Mutating a minibinder against leucine-rich repeat-containing protein 45-like isoform X1

The starting design is an 89-residue helical minibinder that lays its first two helices against a helix of the target and the neighboring loops and strand. The target is leucine-rich repeat-containing protein 45-like isoform X1 from Euteleostomi, possibly just one domain of it. Nothing here was tested in the laboratory: all structures and effects on binding are computed.

Target sequence: MEDFRRTYLRLCKESGVEPQESMVARLQGGGAQGSSLDLSGQSLSAETCSVLARAFQRDTVFTEVLLSDCMLSEEGAKVLLSGLSGNTTVKVLDLKGNNLRSTGAEVLGKLLALNKTLRR

Starting binder sequence: SLEDKINFAAEQLADVLSSDQSDKDKDDFVVVFLRYFKKSFGLSKSVRKERARDVKTYLKGLGVEDEKEIEKALKRLKKAFEKVEKENN

Modelled complex:
Amino acid sequence: MEDFRRTYLRLCKESGVEPQESMVARLQGGGAQGSSLDLSGQSLSAETCSVLARAFQRDTVFTEVLLSDCMLSEEGAKVLLSGLSGNTTVKVLDLKGNNLRSTGAEVLGKLLALNKTLRR
Amino acid sequence: SLEDKINFAAEQLADVLSSDQSDKDKDDFVVVFLRYFKKSFGLSKSVRKERARDVKTYLKGLGVEDEKEIEKALKRLKKAFEKVEKENN
Repeated sequence: MEDFRRTYLRLCKESGVEPQESMVARLQGGGAQGSSLDLSGQSLSAETCSVLARAFQRDTVFTEVLLSDCMLSEEGAKVLLSGLSGNTTVKVLDLKGNNLRSTGAEVLGKLLALNKTLRR
Repeated sequence: SLEDKINFAAEQLADVLSSDQSDKDKDDFVVVFLRYFKKSFGLSKSVRKERARDVKTYLKGLGVEDEKEIEKALKRLKKAFEKVEKENN
């Protein structure tokens, strides 16, 4: 099973994005276990959101993505959720506590219409 | 399934309604979200009633225990439903 920490670092390098040290620590500390990606409480920069979106577009093993209280910017939320629209593996998505605004509402509405895999 | 989409929507609505965002930001989110939901899945009376009940349940699950805050949130949701419905008239 490929280590998602290494996937994150590789995608950062490919994207010209400096890895968040806190993200690396979270992934090393069990934030990615089996089919669950739990980043709850982890601040996610818009750049990290774009890297995660690229990972989801390539279909990861994750069926559960927990992103509560991640301090998502409007841009980060937009790019992350847009990346999930075509994803075929994620069934559970938790976005609680990110103060989504109308831009987030638009992207969430589109995600619900286009994505056929999400159950929650 | 439509039930899954309704449940996801209720959870997202409850989260925003219970946040410390401004009244304007909450109103804007709910209206925009309901527009997209209506466009994709419709907003029958039964869907609206079931969604309001589910939002109340999720608000309590998020720790909102003050009945006045719950009523304020549900009133905002009802107002948004009415606004979105009028946009087709």

From its first helix, the binder sets F8 among the target's L93, L108, L112 and R120, while E11 forms a salt bridge with target K96. From its second, F29, V32, F33, Y36 and F41 line the target surface between L100 and L112. Each variant is compared with the reference, the best design so far, and all mutations are in the binder.

The first variant combines F to Y at position 8, Q to R at 21, F to I at 29 and F to K at 37. Besides the F8 contacts, these involve Q21 at target N99 and L100, F29 against L100, R101 and A105, and F37 at the edge of L112. The set is predicted to be very harmful, and no reliable complex emerges. Adding polar groups near the target's leucines may be costly, but no single mutation can be blamed.

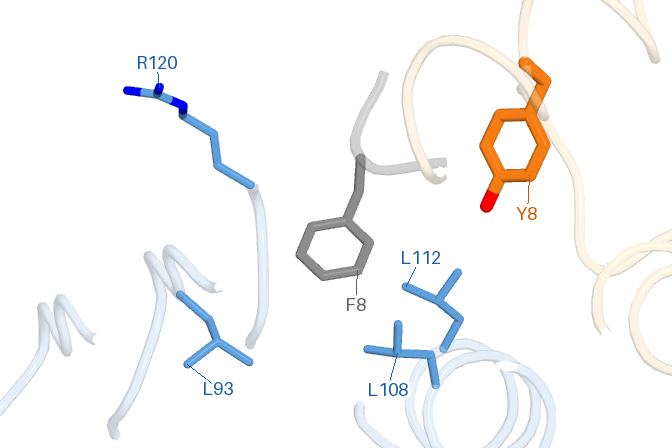
F to Y at position 8, overlaid on the earlier pose near L93, L108, L112 and R120, with the old side chain gray, the new one orange and target residues blue. Throughout, dashed lines are the polar contacts of just the one model drawn; the text counts only contacts that most of the models share.

The next mutation, R to L at position 48, replaces a third-helix residue with no lasting target contact. It is predicted to be harmless. The leucine also stays clear of the target, and the starting design remains the reference.

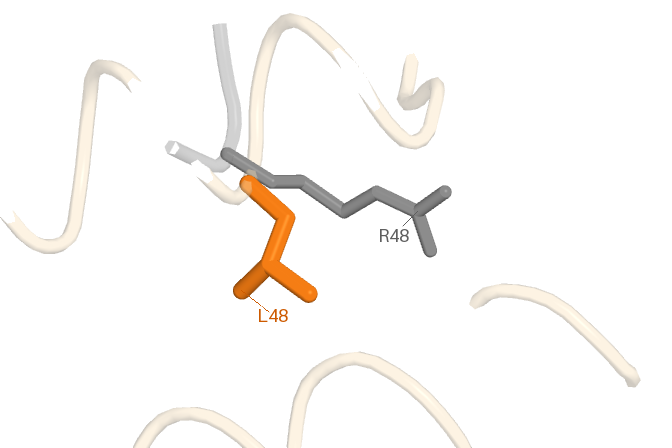
R to L at position 48, with no target residue near enough to show.

Y to E at position 36 replaces a tyrosine that hydrogen-bonds to target E106 and lies against E106, G109 and K110. This variant is superior by the score and becomes the reference. The glutamate covers the same residues but loses the hydrogen bond and brings its negative charge close to E106. Attraction to the positive K110 may outweigh that repulsion, although no salt bridge is seen.

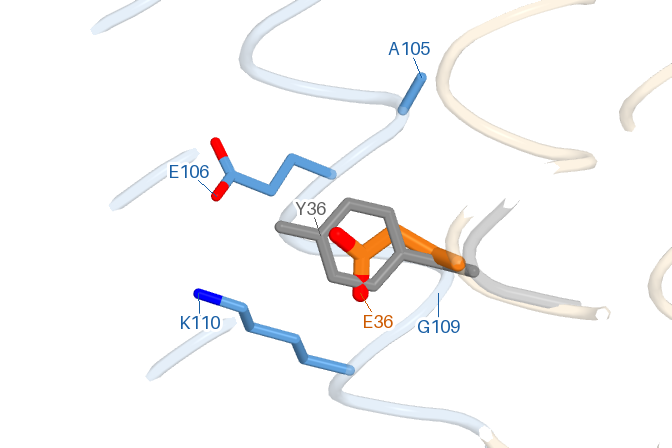
Y to E at position 36, beside target A105, E106, G109 and K110.

In the first helix, D15 rests against target K96 and hydrogen-bonds to the backbone of G97. D to N at position 15 is predicted to be helpful, and it is carried forward with E36. The asparagine keeps the K96 contact without the hydrogen bond. Binder F37 settles against L112, while the salt bridges from binder E11 to K96 and binder D25 to R101 disappear. A small shift toward hydrophobic contact may be responsible, and those salt bridges appear dispensable.

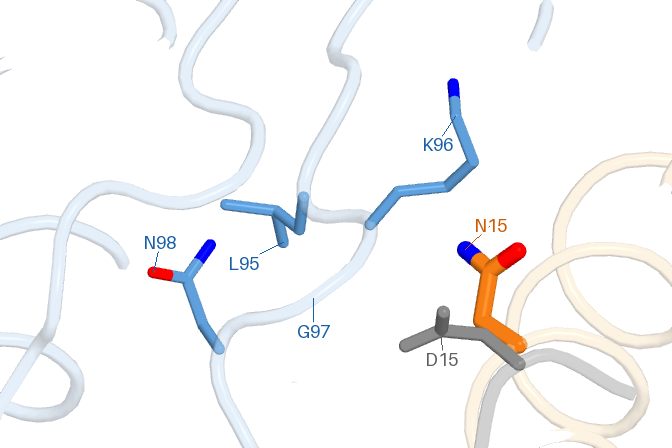
D to N at position 15, beside target L95, K96, G97 and N98.

D to E at position 28 lengthens a second-helix side chain that only grazes target S102. The score is essentially unchanged, so the reference stands. The glutamate reaches S102 and hydrogen-bonds to its side chain and backbone. Such bonds may merely replace bonds to water, for little net gain.

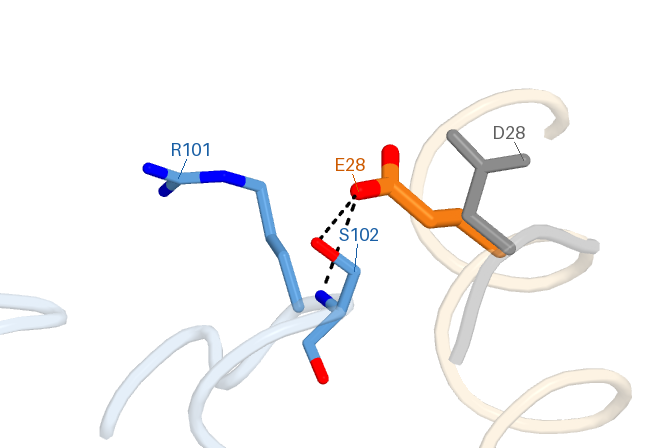
D to E at position 28, near target R101 and S102.

F to L at position 41 exchanges a ring that leans on target L112 for a smaller hydrophobic group. The variant is far inferior by the score. The leucine makes no lasting contact, and the interface shifts: binder K5, Q12 and L62 lose contacts with N115, L108 and K96, respectively, while F8, E11 and S40 find new ones. Hydrophobicity alone seems insufficient here without the reach of the ring.

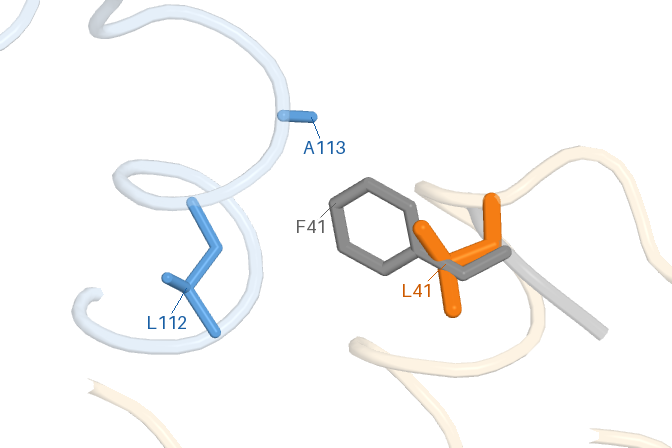
F to L at position 41, near target L112 and A113.

F to S at position 8 removes the ring seated among target L93, L108, L112 and R120. This is predicted to be severely harmful. The serine still touches L112 and R120 and hydrogen-bonds to the backbone of R119 and R120, but it leaves L93 and L108, and binder F29 loses L108 as well. New polar bonds apparently cannot pay for uncovering the leucine patch.

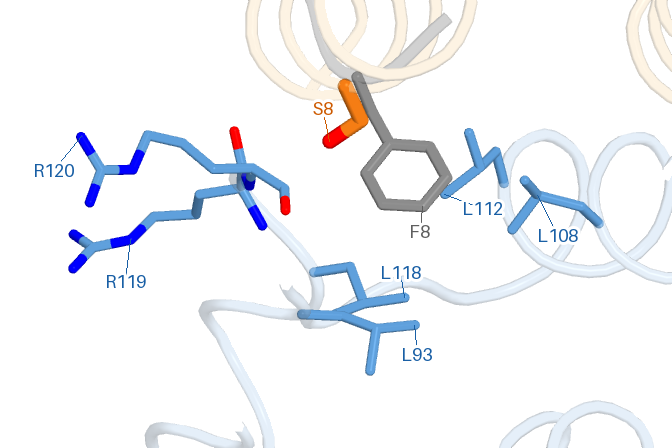
F to S at position 8, among target L93, L108, L112, L118, R119 and R120.

T57, in the third helix, has no steady partner on the target. T to S at position 57 leaves the score about level and is not kept. The serine makes no contact either, so the lost methyl group probably matters little.

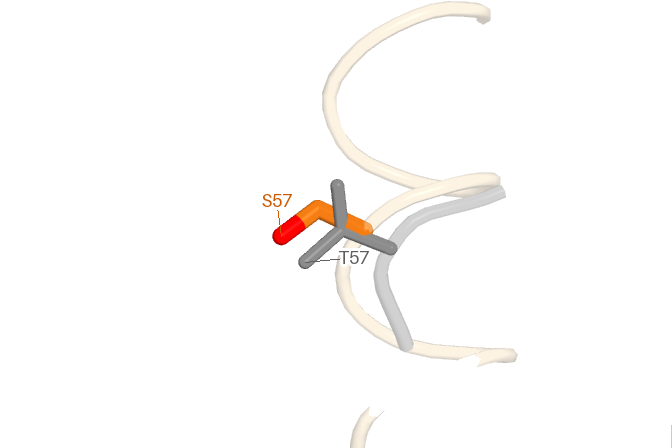
T to S at position 57, with no target residue in range.

E to T at position 65 removes a negative charge from a loop that lies off the interface. The prediction is that this is harmless. The threonine likewise finds no partner, and the reference is unchanged.

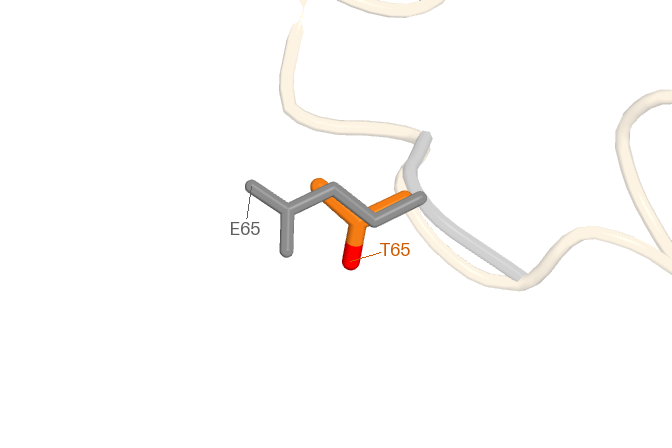
E to T at position 65, with no target residue nearby.

K to R at position 60 alters another third-helix residue that does not engage the target. The variant is neither superior nor inferior by the score and is set aside. Arginine preserves the charge and adds no contact.

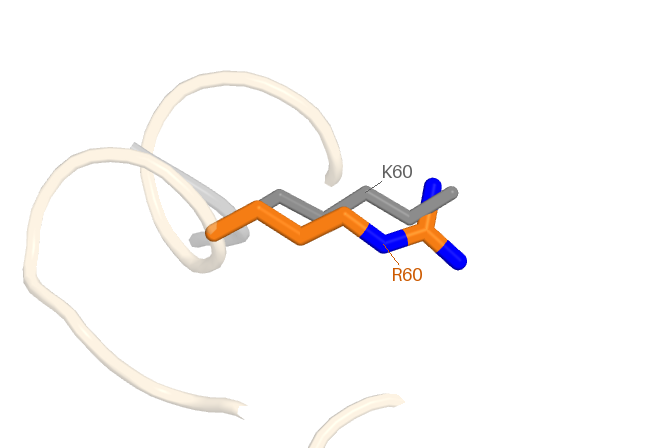
K to R at position 60, too far from the target for any of its residues to appear.

Another variant joins Q to M at position 21, D to S at 25, V to R at 32 and F to I at 33. Q21 hydrogen-bonds to the target backbone at N99 and L100, D25 touches R101, V32 meets S102, A105 and E106, and F33 covers A105, L108, G109 and L112. Together the mutations are predicted to be very harmful, leaving the binder without a dependable placement. Methionine cannot reproduce the amide's hydrogen bonds, and arginine may crowd the target helix, but these effects are not separated.

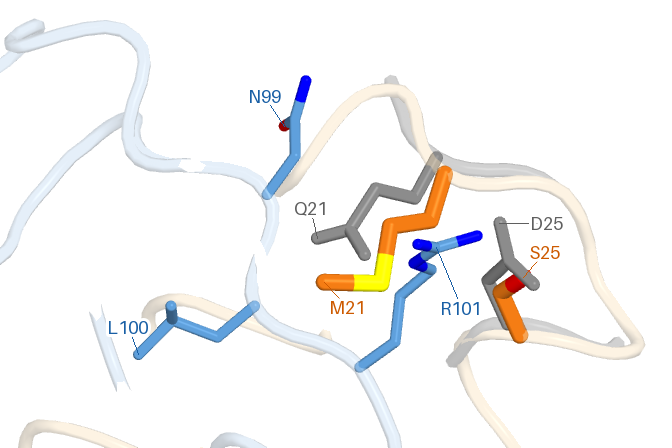
Q to M at position 21 and D to S at 25, overlaid on the earlier pose near target N99, L100 and R101.

V to I at position 16 enlarges a first-helix residue that just brushes target L100. It is predicted to be harmless, but is not adopted. The isoleucine makes fuller contact with L100 while binder V32 loses S102, so gain and loss may cancel.

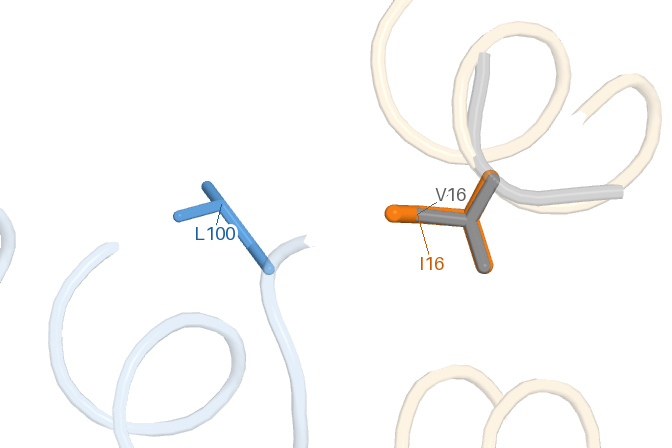
V to I at position 16, beside target L100.

D20 sits in the loop after the first helix, without a lasting target contact. With D to E at position 20, the score hardly moves and the reference stays. The longer side chain carries the same charge and still does not engage the target.

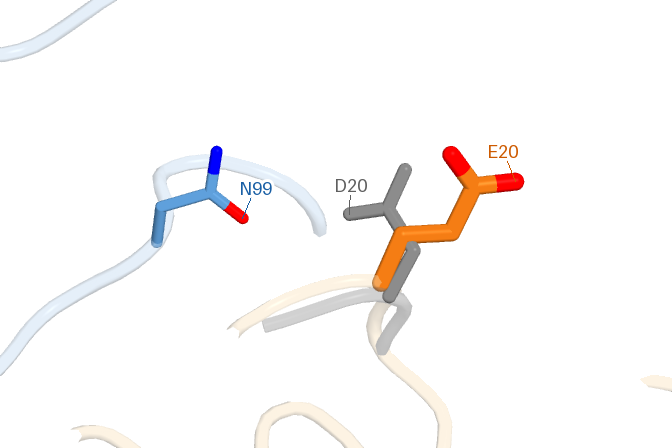
D to E at position 20, near target N99.

Q to M at position 12 puts a hydrophobic side chain where glutamine lies against target L108. By the score, the result is much inferior. The methionine only skims L108, binder F8 loses that leucine, and binder L62 leaves K96. Although methionine might seem a natural partner for leucine, it appears to disturb the fit of its neighbors.

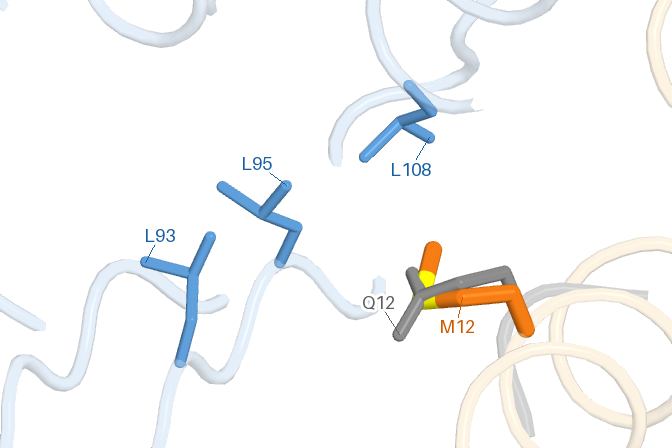
Q to M at position 12, near target L93, L95 and L108.

E to A at position 36 trims the glutamate that spans target E106, G109 and K110. The mutation is predicted to be harmful. Alanine touches only G109, and binder F29 and F41 lose L108 and L112, respectively. Since alanine also removes the repulsion with E106, glutamate's advantage over tyrosine is unlikely to come just from being smaller. Its reach and charge together may suit the site.

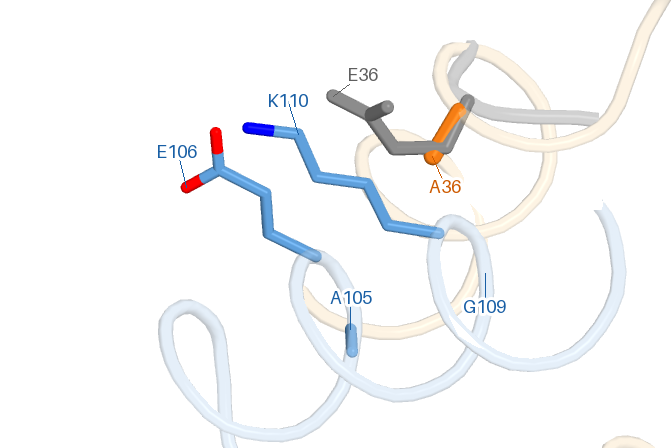
E to A at position 36, beside target A105, E106, G109 and K110.

The next variant carries F to Q at position 8, E to I at 11, D to E at 28 and E to D at 36. F8 occupies the leucine patch, E11 and D28 lightly touch target R120 and S102, and E36 extends to K110. It is far inferior by the score, and its docking is uncertain. The mutation at 28 was harmless alone, and the serine result makes loss of F8 a plausible, though unisolated, cause.

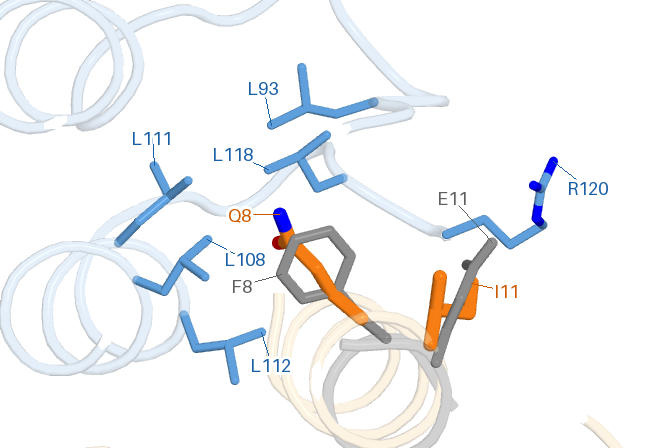
F to Q at position 8 and E to I at 11, overlaid on the earlier pose near target L93, L108, L111, L112, L118 and R120.

F to H at position 8 is then combined with N to D at 15, Q to L at 21 and E to D at 36. The old residues contact, in turn, the target's leucine patch, K96, the N99 and L100 backbone, and the helix from E106 to K110. A large harmful effect is predicted, with no trustworthy arrangement of the complex. Histidine is more polar than phenylalanine, leucine lacks the amide of Q21, and both earlier gains are altered, so several causes are possible.

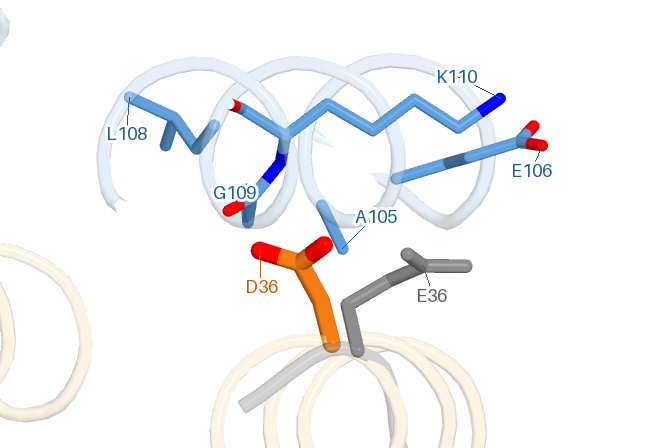
E to D at position 36, overlaid on the earlier pose beside target A105, E106, L108, G109 and K110.

A further set is D to R at position 4, A to N at 9, D to E at 28 and F to I at 41. D4 touches target R119, A9 and D28 graze L112 and S102, and F41 rests on L112. This variant proves greatly inferior by the score and cannot be placed with confidence. Arginine may repel R119, and isoleucine may fall short of L112 as leucine did, but their shares are unknown.

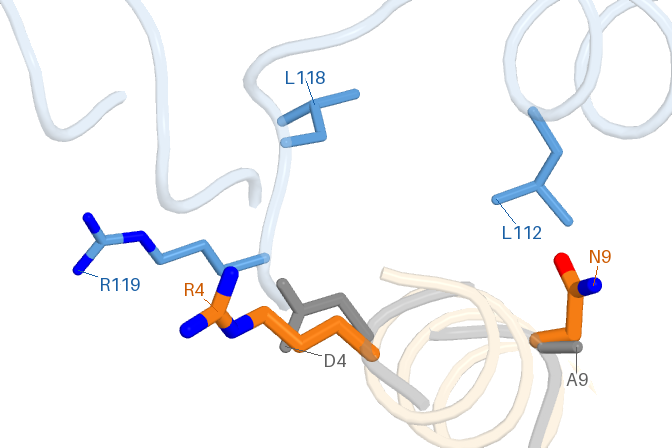
D to R at position 4 and A to N at 9, overlaid on the earlier pose near target L112, L118 and R119.

V to L at position 30, S to Q at 44, R to L at 48 and E to T at 65 all change residues without steady target contacts. The combination is predicted to be helpful and becomes the reference. None of the new side chains engages the target, and the only new interaction puts binder E11 near the like-charged D94, so the contacts do not explain the gain. The mutations at 48 and 65 were each neutral alone. An effect on the binder's own fold is possible, but cannot be assigned to one position.

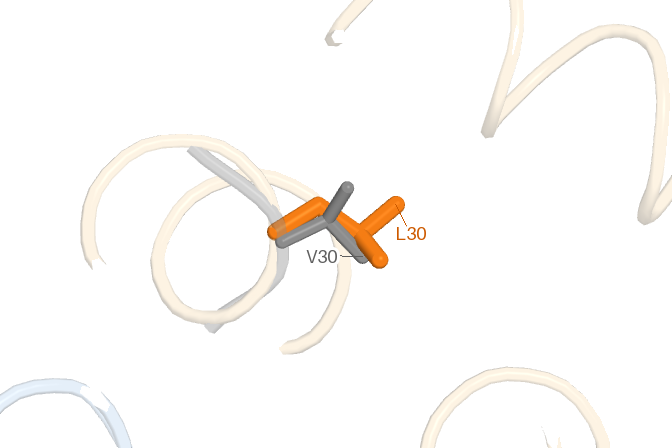
V to L at position 30, with no target residue close enough to show.

This last variant is the best overall. It carries N15, L30, E36, Q44, L48 and T65, is far superior to the start by the score, and has a confidently predicted interface.

Final binder sequence: SLEDKINFAAEQLANVLSSDQSDKDKDDFLVVFLREFKKSFGLQKSVLKERARDVKTYLKGLGVTDEKEIEKALKRLKKAFEKVEKENN

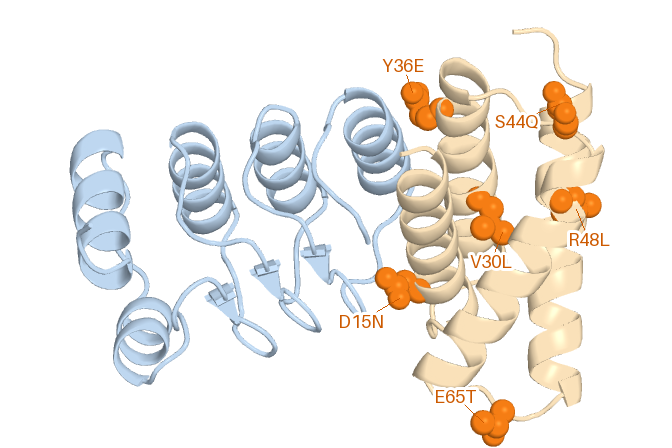
The final complex, with the target pale blue, the binder pale orange and the side chains that differ from the start as orange spheres.

For this target, the predictions favor a binder that covers L93, L108 and L112 with large hydrophobic side chains. On the binder, that means phenylalanine at 8 and 41, with glutamine rather than methionine at 12. The best design also keeps F29, V32, F33 and F37 along the target helix and Q21 bonded to the N99 and L100 backbone, though these were changed only in groups. At the polar margins, glutamate is preferred to tyrosine or alanine at 36, beside target K110, and asparagine to aspartate at 15, beside target K96. The predictions argue against shrinking the rings at 8 and 41, trading hydrophobic cover for hydrogen bonds, or replacing several contact residues at once. Positions away from the interface tolerate the changes tried and may help in combination.